The surface this binder covers is a patch of short helical stretches and loops on a HAD family hydrolase from Cyanophyceae. Lysines and arginines crowd the patch, with prolines, glutamines and a few acidic residues among them. The binder, an 87-residue minibinder, meets it with strands, loops and its first helix. Every structure and binding effect here is computed, and nothing has been measured.

Target sequence: MAEHEFYPGVIDRLRSILSSSTDFFIISTKEGRFIKQLLQKQGIELKDEQVYGKESKRPKPQILSELKQTYGETASIWFVEDRLKTLQAVEKQETLANVELFLADWGYNTESERREKSDRIHLLSLAQFIQNFSNWI

Starting binder: QRRIPKRVTFNREPDGDDDELTPYLDFEDEDGDVLFEQDVSNADEWTDDDFAQLAAYLESQTGDAALAQRLADEFRELFAAYRRRLQ

Each trial makes one or more swaps in the running best, which at first is the starting binder.

Trial 1. Model output for N11V: improved predicted binding to the target. Binder Asn11, on the first strand, only grazes target Lys85, and valine does the same, so the contacts do not explain the gain. Valine's branched side chain suits a strand and may steady the binder's fold. N11V is carried forward.

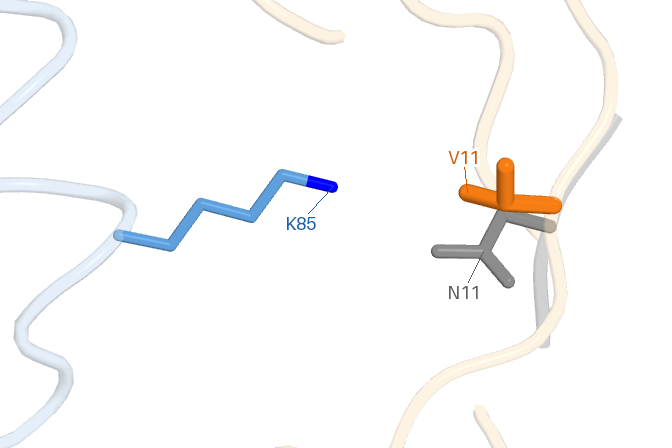
Close-up of N11V near target Lys85, with the old side chain in gray, the new one in orange and target residues in blue. Only one of the repeated predictions is pictured each time, with dashes for its possible hydrogen bonds; the text follows the consensus of the predictions, so the two can differ.

Trial 2. In this binder, Q38E sharply reduces predicted binding. Binder Gln38, on the third strand, lies against target Lys57 and Arg58; with glutamate there, the model cannot place the binder reliably. An acid might seem a natural partner for these basic residues, but it may be costly to bury, or be repelled by the binder's own acidic groups. Gln38 stays.

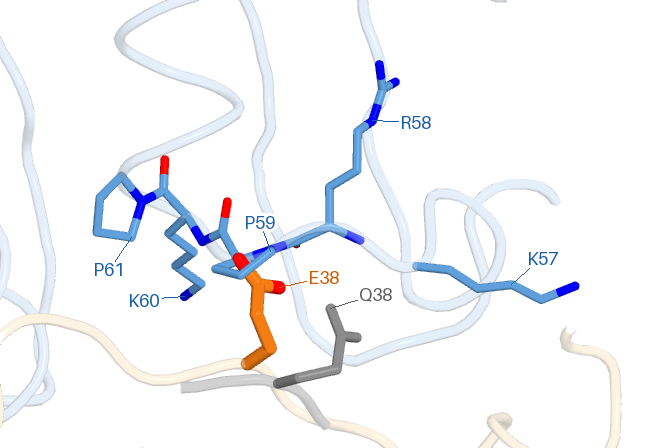
Q38E laid onto the earlier design's pose, with target Lys57, Arg58, Pro59, Lys60 and Pro61.

Trial 3. Benchmarked against the running best, the D15H variant ranks about equally for predicted binding. Binder Asp15, in a loop, rests on target Thr29 and hydrogen-bonds to it. Histidine only brushes target Thr29, Asp82 and Tyr108. The lost bond apparently matters little, or the light new contacts make up for it. The swap is not kept.

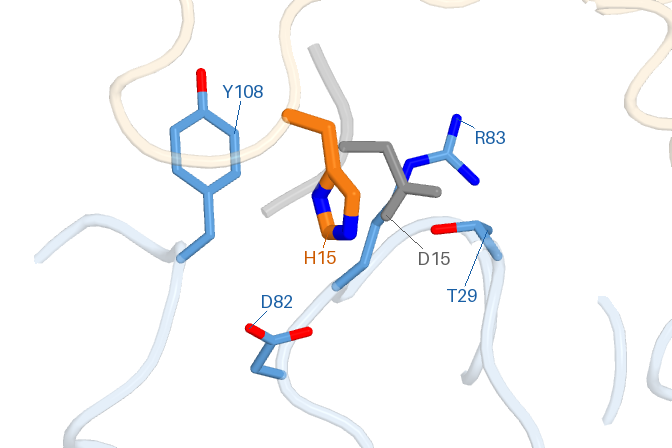
D15H with target Thr29, Asp82, Arg83 and Tyr108.

Trial 4. When introduced into this binder, R3E severely impairs predicted binding to the target. Binder Arg3, in the N-terminal loop, leans on target Lys92 despite their like charges, and the glutamate variant has no dependable docked structure. Arginine's long side chain may supply a contact that glutamate cannot, or its charge may help organize this acidic binder. Arg3 is retained.

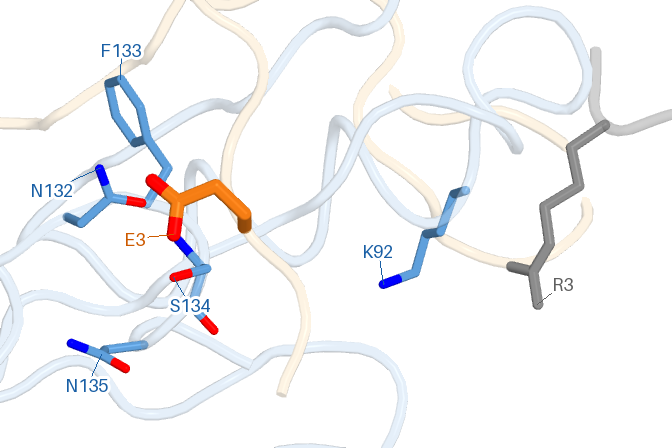
R3E laid onto the earlier design's pose, with target Lys92, Asn132, Phe133, Ser134 and Asn135.

Trial 5. Quick pass on R2K, E13Q and Q53Y together: the set seems to hurt predicted binding. Binder position 2, in a loop, skims target Glu94 as either arginine or lysine. On the first strand, Glu13 forms salt bridges with target Arg83 and Lys85; glutamine turns these into hydrogen bonds and still lies against Lys85. In the first helix, Gln53 hydrogen-bonds to target Gln62 and the Lys57 backbone, whereas tyrosine bonds to target Arg58 and Glu66, and both rest on Arg58.

Elsewhere, target Arg83 picks up a salt bridge from binder Asp15 and a hydrogen bond from binder Tyr24. Losing the charge of Glu13 is a plausible cost, but no swap is isolated here, and none is kept.

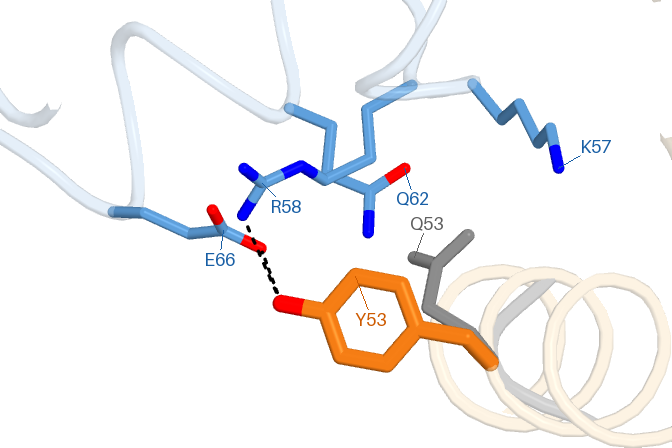
Q53Y with target Lys57, Arg58, Gln62 and Glu66.

Trial 6. Model output for E13L: greatly impaired predicted binding to the target. Leucine can offer target Arg83 and Lys85 neither the salt bridges of binder Glu13 nor hydrogen bonds, and the model settles on no trustworthy complex. The glutamine variant did dock, though with other swaps present, which suggests that this site needs a polar partner and probably prefers a charged one. Glu13 stays.

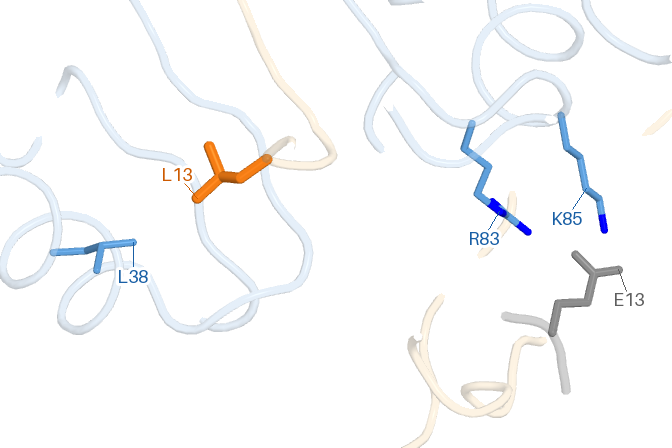
E13L laid onto the earlier design's pose, with target Leu38, Arg83 and Lys85.

Trial 7. In this binder, Y57H strongly reduces predicted binding. Binder Tyr57, in the first helix, lies against target Gln62, and histidine keeps that contact. The contacts therefore do not account for so large a drop. The smaller, more polar ring may fill the space less well or give the helix less support. The running best is unchanged.

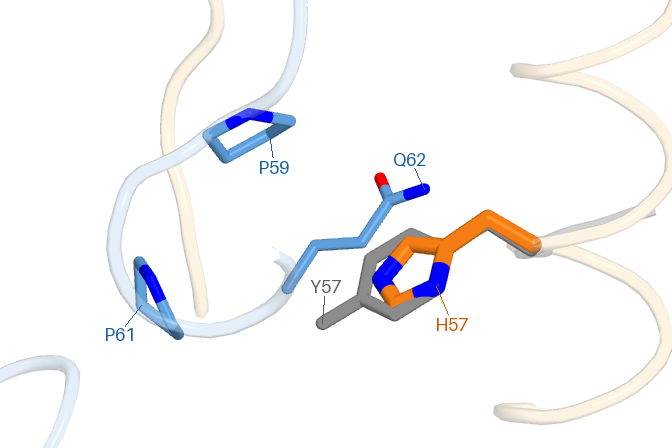
Y57H with target Pro59, Pro61 and Gln62.

Trial 8. Benchmarked against the running best, the S41Q variant ranks lower for predicted binding. Binder Ser41, in the loop after the third strand, hydrogen-bonds to target Lys54. The longer glutamine bonds to the backbone of target Thr29 instead. Elsewhere, binder Gln38 gains a hydrogen bond to the target's Arg58 backbone, while binder Asp39 and Tyr57 settle against target Thr29 and Pro59, respectively. These additions do not rescue the variant, perhaps because the short link to Lys54 suits the loop better. Ser41 stays.

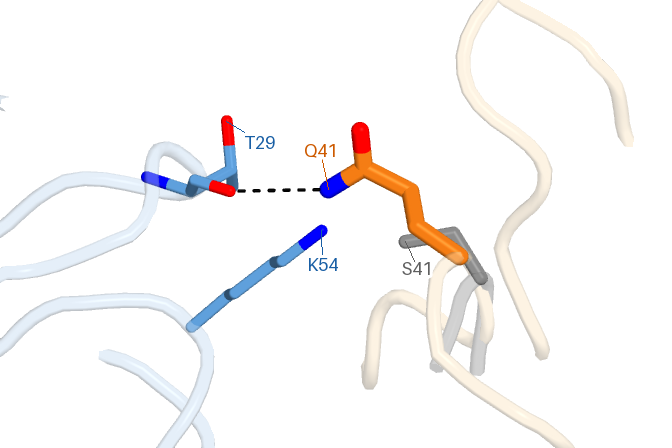
S41Q with target Thr29 and Lys54.

Trial 9. When introduced into this binder, Y24F improves predicted binding to the target. Binder Tyr24, on the second strand, rests against target Arg83, and phenylalanine does so too. An aromatic ring is a good partner for arginine, and dropping the hydroxyl may spare the cost of burying a polar group. Binder Gln38 also gains a hydrogen bond to the target's Arg58 backbone. Y24F joins N11V in the running best.

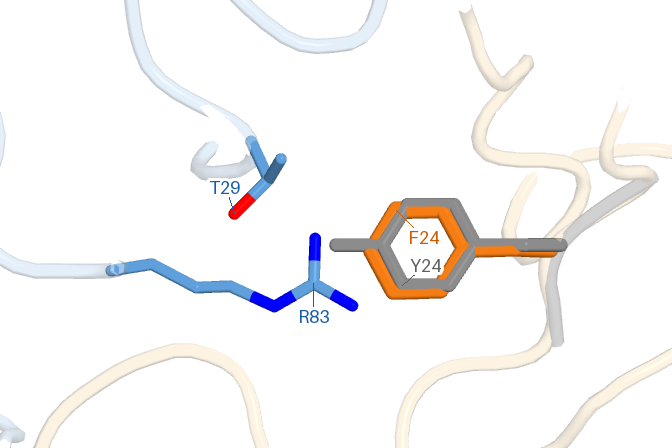
Y24F with target Thr29 and Arg83.

Trial 10. Quick pass on Q38S: it seems to hurt predicted binding badly. Binder Gln38 now both lies along target Lys57 and Arg58 and bonds to the Arg58 backbone. With serine, the binder's placement becomes uncertain. Serine is probably too short to do the same job, and since the similarly sized glutamate also fared poorly, both reach and a neutral amide appear to matter. The swap is dropped.

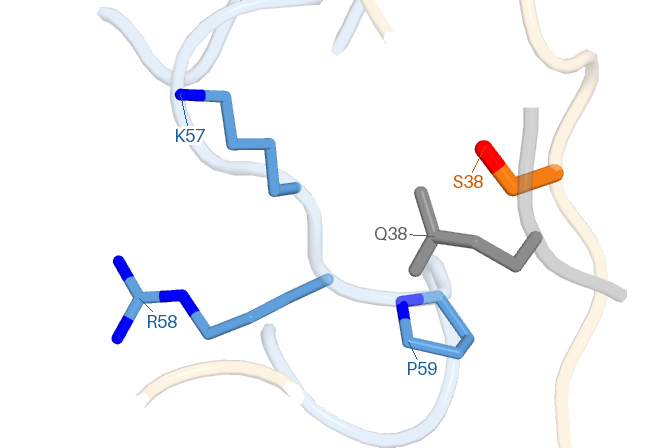
Q38S laid onto the earlier design's pose, with target Lys57, Arg58 and Pro59.

Trial 11. Model output for R3Q, D39I and Y57R together: greatly impaired predicted binding to the target. Beforehand, binder Arg3 touches target Lys92, Asp39 on the third strand touches target Thr29, and Tyr57 touches target Gln62. Afterwards there is no reliable complex to inspect. Positions 3 and 57 have each proved sensitive alone, with different replacements, so this result says little about D39I itself. All three swaps are set aside.

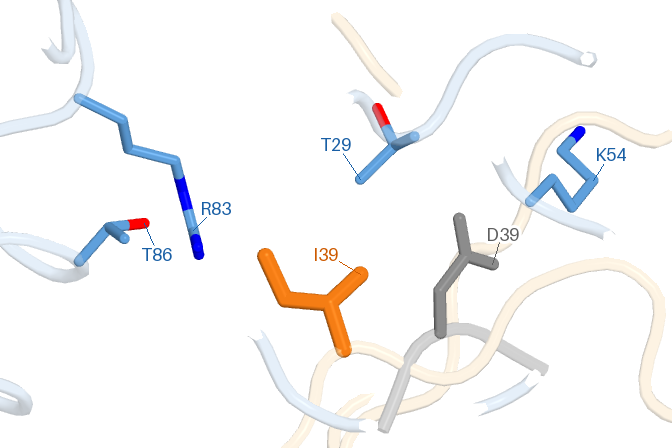
D39I laid onto the earlier design's pose, with target Thr29, Lys54, Arg83 and Thr86.

Trial 12. In this binder, T22I does not appreciably alter predicted binding. Binder position 22, on the second strand, has no lasting contact with the target as threonine or isoleucine. Binder Asp15 ends up near the like-charged target Asp82, and binder Gln38 loses its bond to the target's Arg58 backbone. That bond thus looks dispensable, and is a doubtful explanation for the gain from Y24F. Thr22 stays.

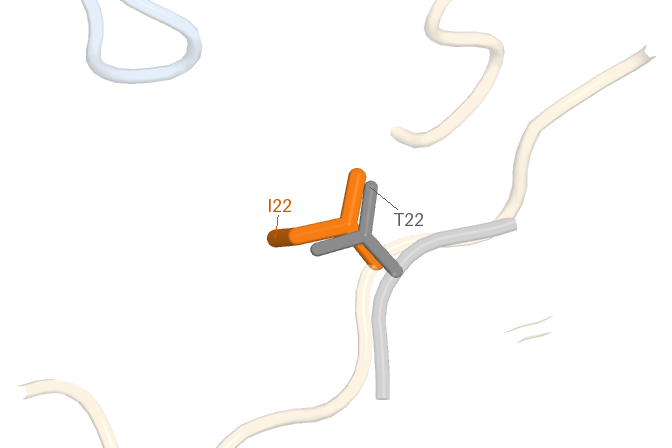
T22I, with no target residue close enough to be drawn.

Trial 13. Benchmarked against the running best, the variant with D19G, L54F and Q61F ranks higher for predicted binding. Binder position 19, in a loop, makes no steady target contact before or after. In the first helix, Leu54 has none either, but phenylalanine there reaches target Pro59. Further along, Gln61 only grazes target Gln93, while phenylalanine sits firmly against it. Binder Gln53 loses its contact with target Arg58.

Aromatic rings fit well against proline and the flat amide of glutamine, so the added contact area is a reasonable explanation. Glycine could also relax its loop, however, and the credit cannot be divided. All three swaps are carried forward.

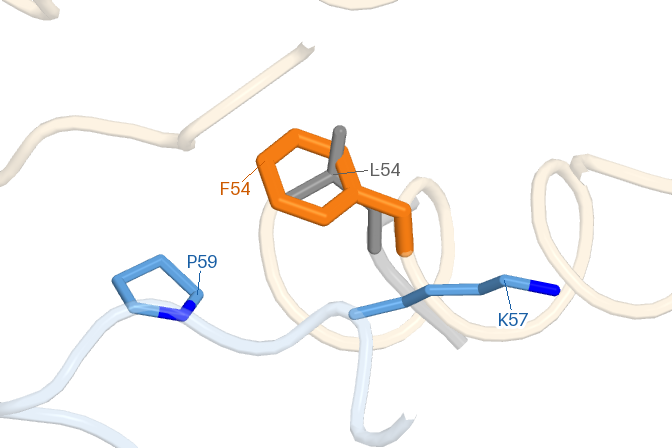
L54F with target Lys57 and Pro59.

Trial 14. When introduced into this binder, E74D impairs predicted binding to the target. Binder position 74 lies in the second helix, and neither acid makes a persistent target contact, so the interface offers no explanation. Aspartate is a poorer helix former than glutamate and may weaken the fold. Glu74 is retained.

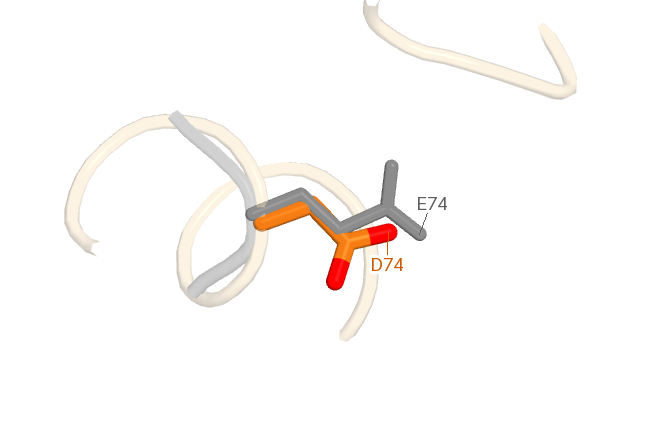
E74D, with no target residue near enough to be drawn.

Trial 15. Quick pass on Y57Q: it seems to hurt predicted binding greatly. In the running best, binder Tyr57 covers target Pro59 as well as Gln62. Glutamine keeps Gln62 but trades Pro59 for target Arg58, and binder Glu37 gains contact with target Lys85. Taken with the histidine result, this suggests that the position needs a large aromatic ring, and that merely touching Gln62 is not enough. Tyr57 stays.

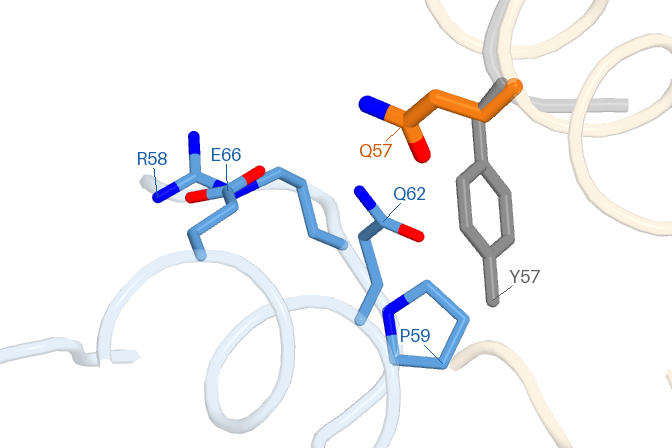
Y57Q with target Arg58, Pro59, Gln62 and Glu66.

Trial 16. Model output for Q38V: impaired predicted binding to the target. Binder Gln38 lies along target Lys57 and Arg58, whereas valine only brushes target Pro59, and binder Tyr57 loses its own contact with that proline. The drop is milder than with glutamate or serine, although those were tried in earlier designs. Valine may preserve the strand while lacking glutamine's reach. The swap is not kept.

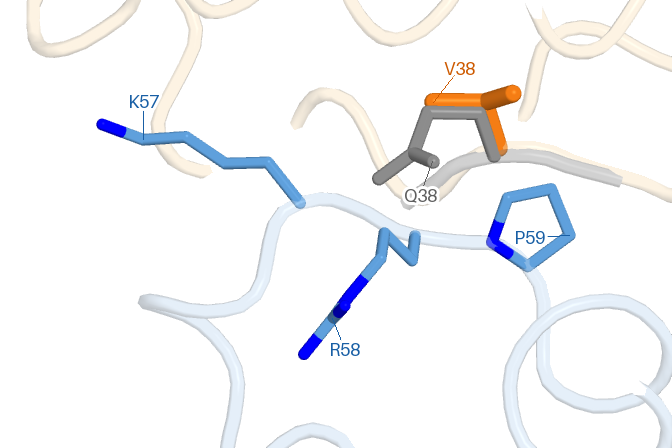
Q38V with target Lys57, Arg58 and Pro59.

The best design overall comes from trial 13 and carries N11V, D19G, Y24F, L54F and Q61F. It ranks far above the starting binder for predicted binding, and its interface is modelled with confidence.

Final binder: QRRIPKRVTFVREPDGDDGELTPFLDFEDEDGDVLFEQDVSNADEWTDDDFAQFAAYLESFTGDAALAQRLADEFRELFAAYRRRLQ

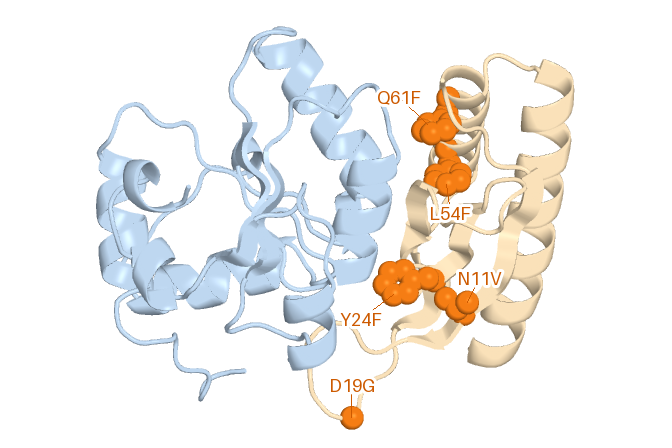
The whole final complex, with the target in pale blue, the binder in pale orange and the side chains that differ from the start as orange spheres.

Against this target, the predictions favor acids facing target Arg83 and Lys85, with an aromatic ring alongside. Binder Glu13 and Glu37 form salt bridges to this pair, Asp26 pairs with Lys85, and Phe24 rests on Arg83. Of those acids, only Glu13 is tested. Around target Pro59, Pro61, Gln62 and Gln93, the predictions favor large rings: binder Tyr57 has the clearest support, Phe54 and Phe61 are supported only as part of a group, and Phe36 is untested.

Target Lys57 and Arg58 are best met by the long, neutral binder Gln38, with Trp46 and Asp50 also engaging Lys57. The predictions further favor keeping binder Arg3 against target Lys92 and the small, polar Ser41 at target Lys54. Within the binder, they prefer Val11 in the strand and Glu74 in the helix, while positions 15 and 22 each tolerate the one swap tried.

The changes to avoid, by these predictions, are a hydrophobic residue at binder position 13, a shorter side chain at 38 and a smaller, polar one at 57. They also argue against adding an acid just because a lysine or arginine is near, since glutamate at either position 3 or 38 sharply lowers predicted binding.